# Reshaping a helical minibinder against a sigma-70 factor

The binder covered a largely helical surface of the DNA-directed RNA polymerase sigma-70 factor from *Planctobacterium marinum*, where hydrophobic side chains lay between charged ones. The 87-residue minibinder had three helices and set the second along this surface. Every structure and binding change described here was computed rather than measured.

Target: MNYSADELKRILVDELPRVRRFAYSLTGNKADADDLVQNLVLKLLQKGLSKEVSVVPWILRVCKNIWLDEIRSRDVRVKAVIENKIPGMERDFTEGEQENRYTLDQVLAVLDEMSDEQRMIISLVIIEGFSYAEAADVLEVPQGAVMSRLSRARKKMLELIESKV

Starting binder: DDDDDDDDDDEEEFEQAVLEIAHKFNRELVEEFPDAEDELLVVVQILMAIAVVIILEEVGGKITAEEAEEILEGQLKAAKGILRRAR

This is the structural model for those sequences.
């Protein structure tokens, strides 16, 4: 049994800010995040959403899968462009925010140097507050893999932070 | 037959306490600043995650969960300050 089209639209409106932030944390830039969210919304409206699933974890699982498919397509193309760095996340701040720009640059550098998998696990567990079981469901891995991936992601994040100090 | 369990249990309990505090504070940021730009909110959330990582990887059980909460609460105040200035 699925939500009606009107119910699904209301769910999407309510959850969209959270989904956009997750997409941004995965993709590392606004343009890719916007495209990812658009593709997600279209897929959910076409496919529907079962009333028997946990709504947010399922939406984020679909979001993650769309992004992983996009990365695989880029891997085929990127073999020719591996030397180019991915366009950085750059933020425009108003005047008087120069201090925040330096802190922002450090945070963006850490995020940019982490792998997609490391960003996903940090986002799900530390930021979004998913239990290890919920994160395992989104990532489609055993719960033990979540614990080991989180441990590696934390150590990588600490390593990157220490290299920037 | 169970001499190896005690230290691991304490470390896991501390880690879960720290994560629960971080989850609570990250939820508070989203609820208080529903109109914040996605990019800026993600940045302050990553700053919270960095504080969590430092607590878990460098400090560990050398402090209590209450002391970890005080550290994270300071980070929460700083994050709110950043978000308020951007309004």
């Amino acid at each position: 049994m699925n939500y009606s089209a009107d119910e699904l639209k209301r769910i999407l409106v309510d959850e969209l800010p959270r989904v956009r932030r997750f997409a941004y944390s995965l993709t590392g830039n606004k343009a890719d995040a916007d495209d990812l969210v658009q593709n997600l919304v279209l897929k959910l409206l076409q496919k529907g959403l079962s009333k028997e699933v946990s709504v947010v974890p399922w939406i984020l699982r679909v979001c993650k899968n769309i992004w992983l498919d996009e990365i695989r397509s880029r891997d085929v193309r990127v073999k020719a462009v591996i030397e180019n760095k991915i366009p950085g996340m750059e933020r425009d701040f108003t005047e008087g925010e120069q201090e925040n720009r330096y802190t922002l640059d450090q945070v963006l550098a850490v995020l940019d140097e982490m792998s997609d998998e490391q960003r996903m696990i940090i986002s799900l567990v530390i930021i979004e507050g998913f239990s290890y079981a919920e994160a395992a469901d989104v990532l489609e891995v055993p719960q033990g893999a979540v614990m080991s991936r989180l441990s590696r992601a934390r150590k990588k994040m600490l390593e990157l932070i220490e290299s920037k100090v | 037959d169970d001499d190896d369990d005690d230290d691991d249990d304490d470390e896991e309990e501390f880690e879960q306490a720290v994560l629960e505090i971080a989850h609570k504070f990250n939820r508070e940021l989203v609820e208080e600043f529903p109109d914040a730009e996605d990019e800026l909110l993600v940045v302050v959330q990553i700053l919270m995650a960095i504080a969590v990582v430092i607590i878990l990887e460098e400090v560990g059980g050398k402090i209590t969960a209450e002391e970890a909460e005080e550290i994270l609460e300071g980070q929460l105040k700083a994050a709110k300050g950043i978000l308020r200035r951007a309004r």

Each candidate was built from, and compared with, the best design so far, called the working design. All substitutions were in the binder.

## I50M

I50M raised predicted affinity. In helix 2, isoleucine had rested against target M157 and I161; methionine kept both and also reached Y102. Its longer, flexible chain probably filled this hydrophobic site more fully. The candidate became the working design.

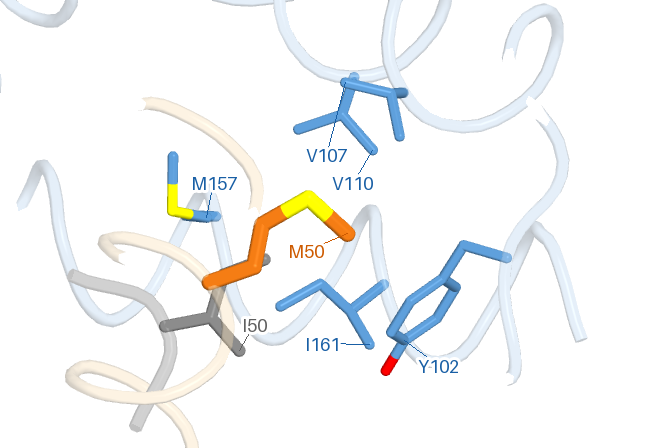
I50M beside target Y102, M157 and I161, with the old side chain gray, the new one orange and target residues blue. The close-ups each come from a single predicted structure, whose polar contacts are dashed; only those that persist from model to model count as bonds in the text.

## E57I

With E57I, computed binding fell sharply. This helix 2 glutamate had formed a salt bridge with target R154. Isoleucine touched R154 and L158 but could not pair with the charge, suggesting that the bridge was worth more than added hydrophobic contact.

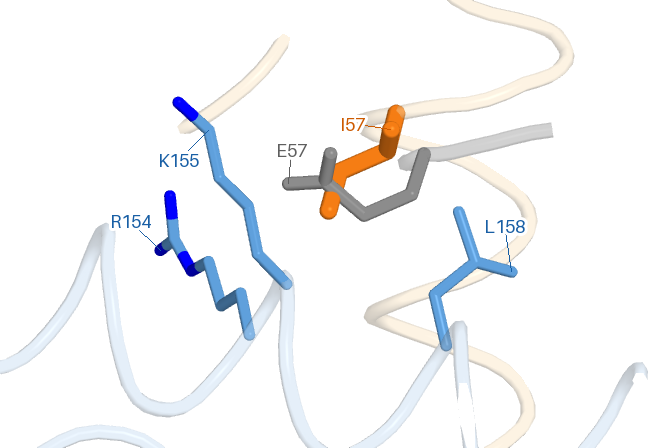
E57I with target R154, K155 and L158.

## N26W, L40Q and E58H

N26W, L40Q and E58H made a poorer predicted binder. Tryptophan in helix 1 gained contact with target R21 and a hydrogen bond to E128. Position 40 stayed clear of the target, while histidine loosened the contact with target L158. Binder E15 also lost its hydrogen bond to target Y132. No single cause could be separated.

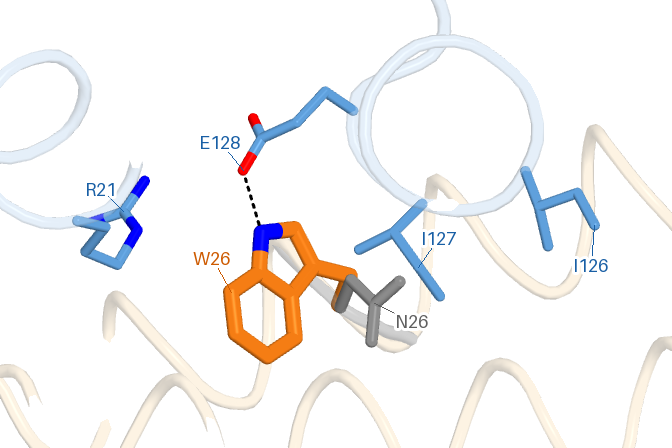
N26W with target R21, I126, I127 and E128.

## V30Q, D38L, Q45I and V53M

Predicted affinity was far lower with V30Q, D38L, Q45I and V53M. The binder could no longer be placed reliably, so its new contacts were unknown. Losing D38's salt bridge to target R20, or crowding V53's site beside target M157 and L158, might have contributed.

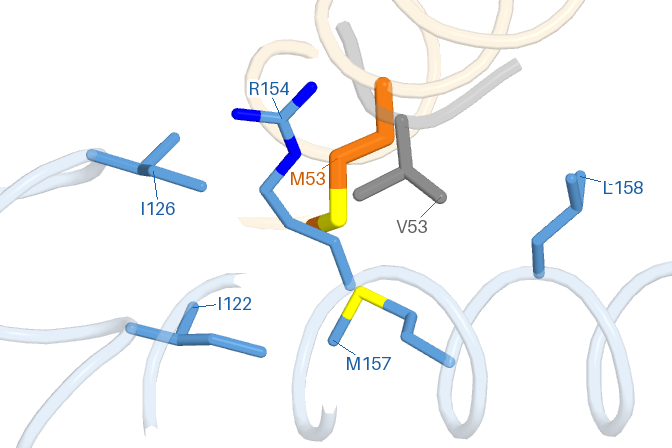
V53M with target I122, I126, R154, M157 and L158.

## E15P, E39A and Q45R

E15P, E39A and Q45R sent computed binding steeply down. The binder shifted, and the three positions lost their target partners: Y132 and R154 for E15, Y24 and K30 for E39, and I127 for Q45. Proline may also have disturbed helix 1.

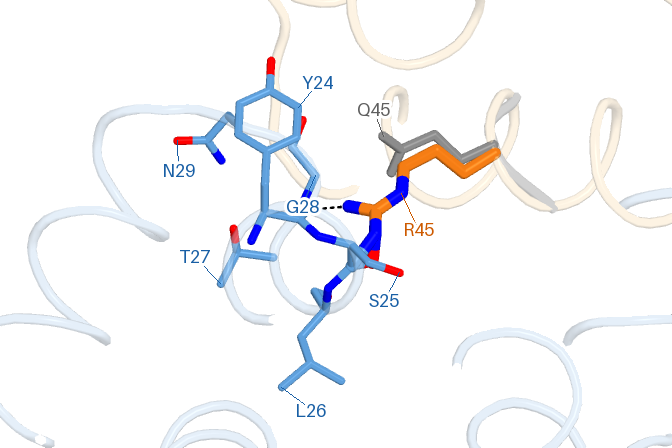
Q45R near target Y24, S25 and L26, with the old binder laid onto the new pose.

## R85K

R85K left predicted affinity about the same. Arginine in helix 3 had hydrogen-bonded to the backbone of target F93, whereas lysine lay against E97. That hydrogen bond seemed dispensable, but the working design kept arginine.

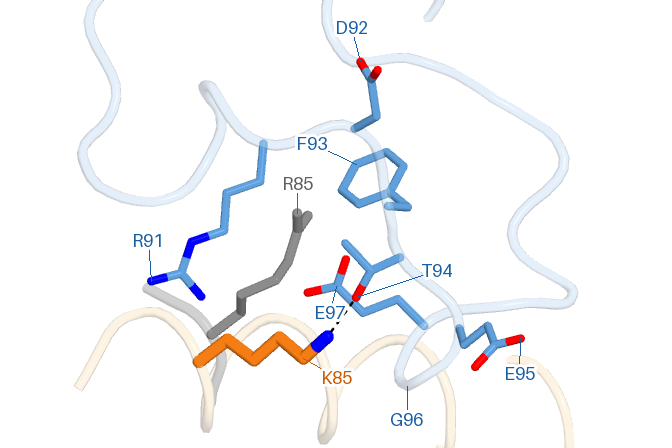
R85K with target F93, E95 and E97.

## E15Q, L47S and G61P

The candidate with E15Q, L47S and G61P was a better predicted binder. Glutamine kept a hydrogen bond to target Y132 and exchanged the R154 salt bridge for another hydrogen bond. Serine gave up most of leucine's contact with target Y102 and V107, while binder M50 gained target V110, perhaps using the freed room. P61 stayed outside the interface. All three were carried forward, their separate effects unknown.

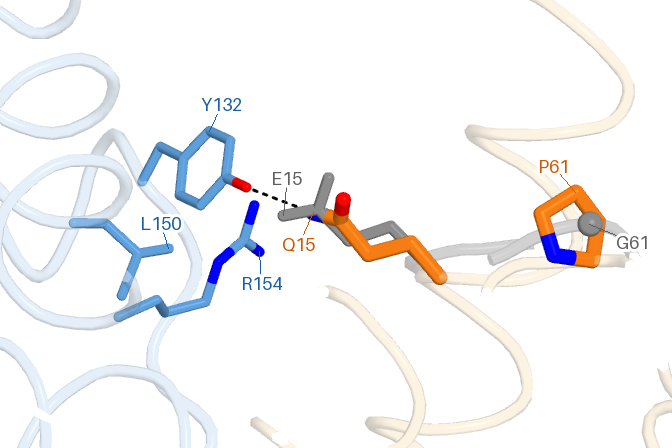
E15Q and G61P, with target Y132, L150 and R154.

## D2G, L41M, V59M and A79L

Computed binding went up with D2G, L41M, V59M and A79L. Methionine lay against target R21 as L41 had, L79 grazed target N100, and positions 2 and 59 made no lasting contact. Elsewhere, binder N26 gained a hydrogen bond to the backbone of target I126. The contacts offered no clear explanation. All four entered the working design.

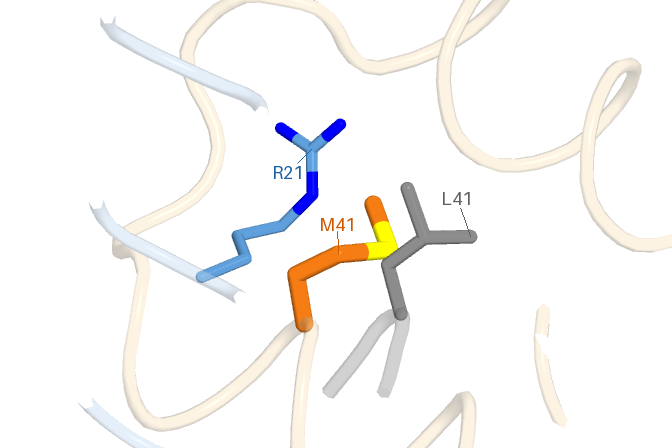
L41M beside target R21.

## A86L

A86L made little difference to predicted affinity. Leucine, near the end of helix 3, reached target M89 and D92, where alanine had only brushed D92. Binder A51 lost a backbone hydrogen bond to target Y102. The substitution was not kept.

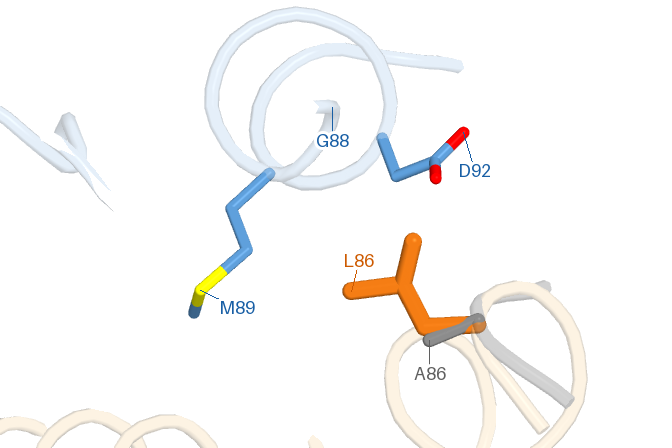
A86L with target G88, M89 and D92.

## Q15E, I54V and I82A

Computed binding held steady with Q15E, I54V and I82A. Q15 by now only skimmed target R154, and glutamate restored the salt bridge and the Y132 hydrogen bond. The smaller V54 lost target I161, and A82 lost G96 and N100. Gains and losses may have cancelled, and none of the three was retained.

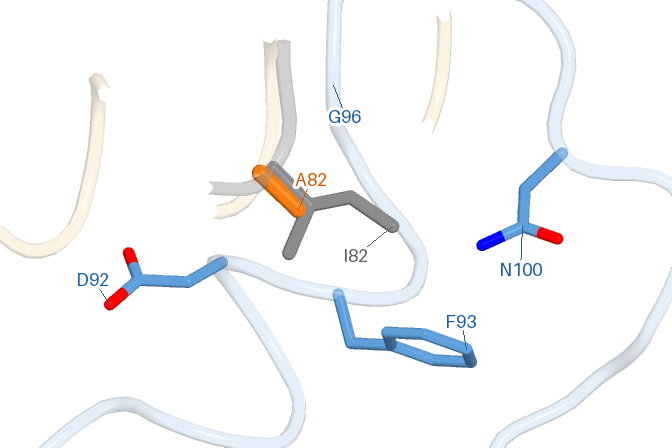
I82A with target F93, G96 and N100.

## E58Q

E58Q was neither a better nor a poorer predicted binder. At the end of helix 2, glutamate had sat near the like-charged target E162. Glutamine hydrogen-bonded to it and kept the L158 contact, so the apparent repulsion had probably cost little. E58 remained.

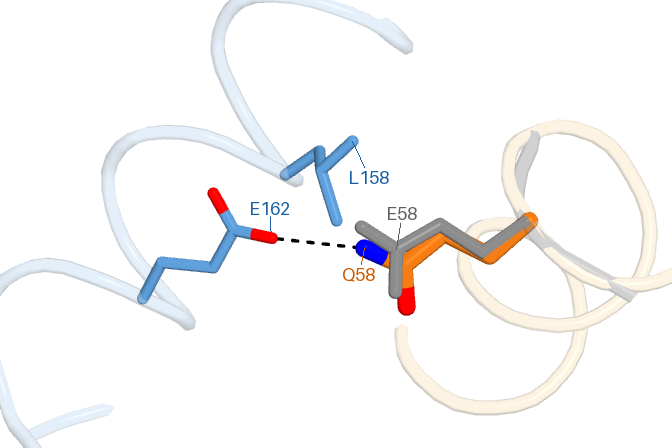
E58Q with target L158 and E162.

## R85A

Predicted affinity was essentially unchanged by R85A. Arginine now rested on target E95, and alanine made no stable contact, again suggesting that this side chain contributed little. The working design stood.

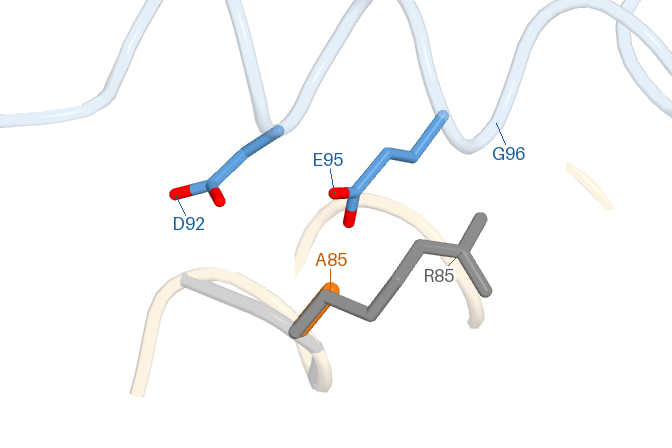
R85A with target D92, E95 and G96.

## Q15H, V30Q, A49I and L79Q

Q15H, V30Q, A49I and L79Q gave a much poorer predicted binder. In helix 2, A49 had touched target I126, and isoleucine also met I122, I127 and M157. Those extra contacts may have reflected crowding in a space suited to alanine. However, Q30 also loosened contact with target R21 and Q79 left N100, while H15 stayed marginal, so the cause was uncertain.

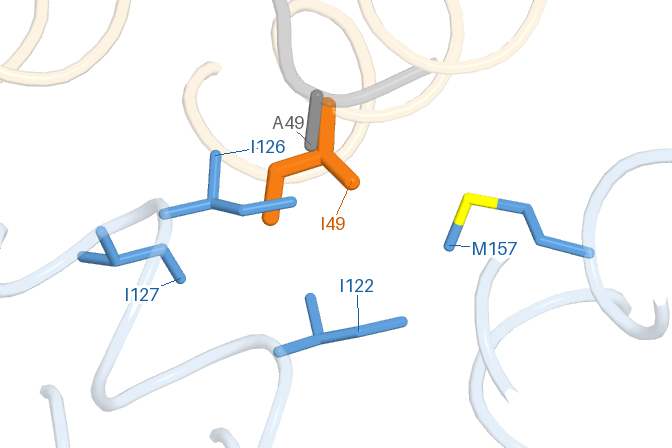
A49I among target I122, I126, I127 and M157.

## L40F, V42Y and R85E

L40F, V42Y and R85E left computed binding roughly level. Phenylalanine added target F93 to its M89 contact. Tyrosine kept valine's partners, reached target L111 and I127, and hydrogen-bonded to S123. E85 made a backbone hydrogen bond with target R91. Binder V30 and V43 lost contacts, possibly offsetting these additions, and the set was not adopted.

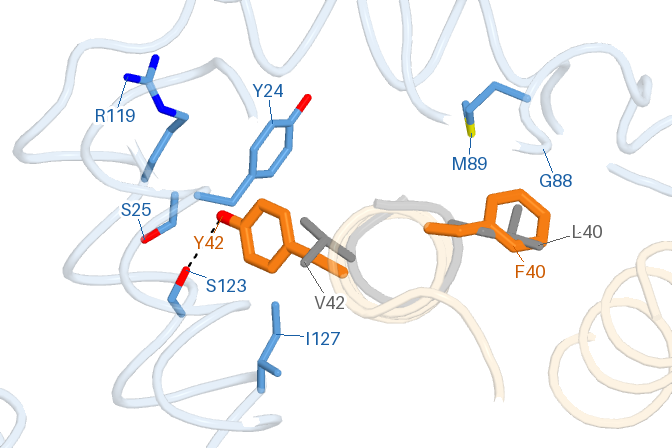
V42Y and L40F with target Y24, S25, M89, S123 and I127.

## A49P, E58N and L79R

Predicted affinity dropped heavily with A49P, E58N and L79R. Proline met the same target residues as isoleucine had at position 49 and, lacking a backbone amide hydrogen, may have distorted helix 2. N58 kept target L158, and R79 only grazed target Y102 and V107. Binder N26 lost its hydrogen bond to target I126.

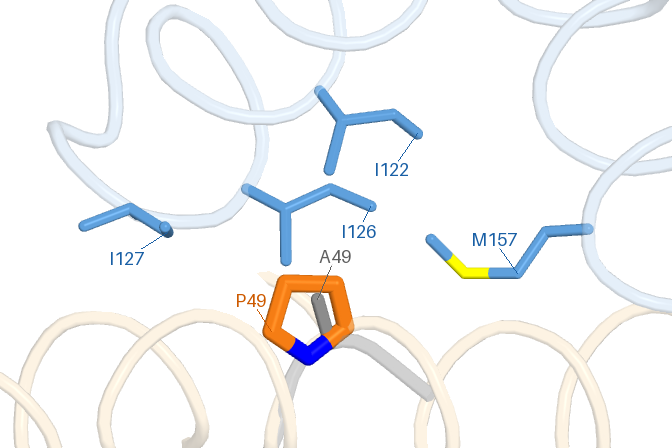
A49P among target I122, I126, I127 and M157.

## L40M, E58P and R85L

L40M, E58P and R85L also lowered computed binding greatly. M40 kept target M89, P58 kept L158, and L85 lost E95. Since alanine at position 85 had lost that contact harmlessly, proline's strain on helix 2 was a likelier cause, although it was not tested alone.

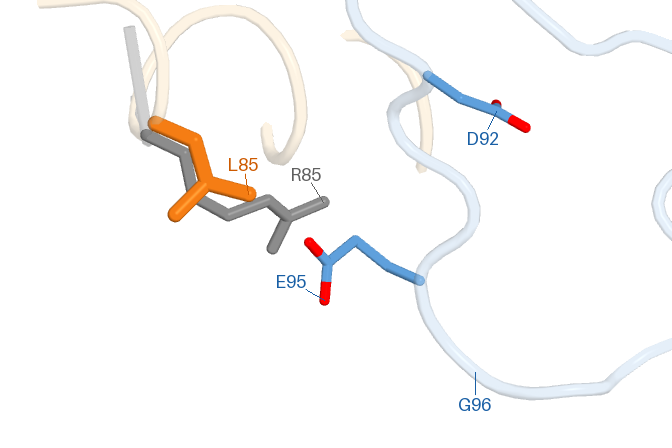
R85L with target D92, E95 and G96.

## E58K, A78G and I82M

With E58K, A78G and I82M, predicted affinity scarcely moved. Lysine formed a salt bridge with target E162, but in helix 3, G78 lost target E99 and M82 lost F93 and G96. Any benefit from the charge pair may have been spent there. The working design was unchanged.

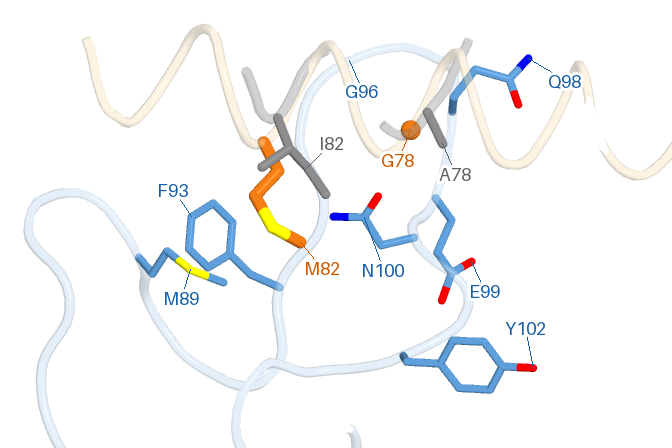
I82M and A78G with target F93, G96, E99 and N100.

## Q75F

Q75F was a poorer predicted binder. Glutamine in helix 3 had hydrogen-bonded to target N100 and touched Y102. Phenylalanine lay against R101 and Y102 but could not make that bond, which probably explained the decline.

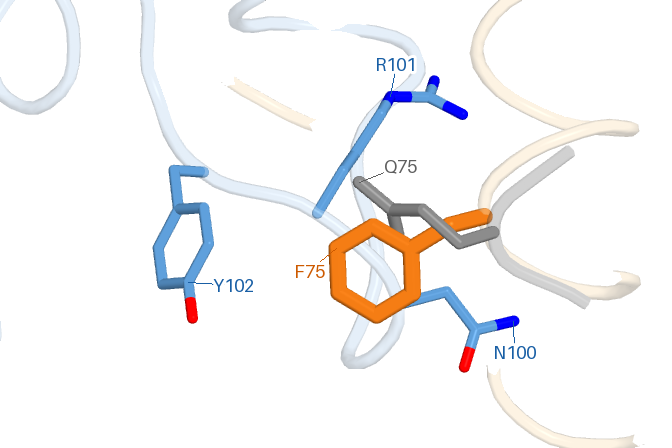
Q75F with target N100, R101 and Y102.

## The final design

The best design carried D2G, E15Q, L41M, L47S, I50M, V59M, G61P and A79L. Its predicted affinity was far higher than that of the start, and its interface was modelled with confidence.

Final binder: DGDDDDDDDDEEEFQQAVLEIAHKFNRELVEEFPDAEDELMVVVQISMAMAVVIILEEMGPKITAEEAEEILEGQLKALKGILRRAR

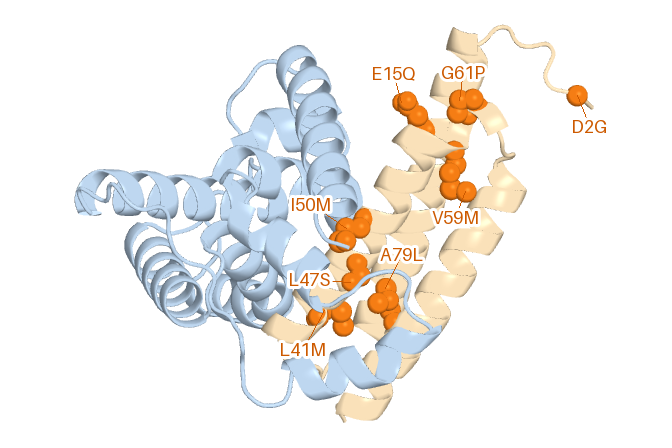
The final complex, with the target pale blue, the binder pale orange and the side chains that differ from the start as orange spheres.

## What the target wants from a binder

The predictions favored a hydrophobic face on helix 2, with binder V42, V43, I46, M50, V53 and I54 spanning the target from Y24 through V107 to I161. Methionine at position 50 was the only substitution to improve computed binding alone. A small residue seemed to suit position 49, opposite target I126, though that evidence came from combined substitutions.

Around this face, the predictions favored an acidic side chain at binder position 57 for target R154 and a hydrogen-bonding one at 75 for target N100. Binder D38 and E39 paired with target R20 and K30, and H23 and N26 bonded to the target backbone around I126, but none was tested alone. Binder position 85 tolerated varied side chains, and removing the charge at 58 brought no gain.

The predictions argued against replacing E57 or Q75 with hydrophobic residues and, less directly, against bulk at 49, changes at 45 and proline at 15, 49 or 58. Extra contacts alone did not reliably raise predicted affinity.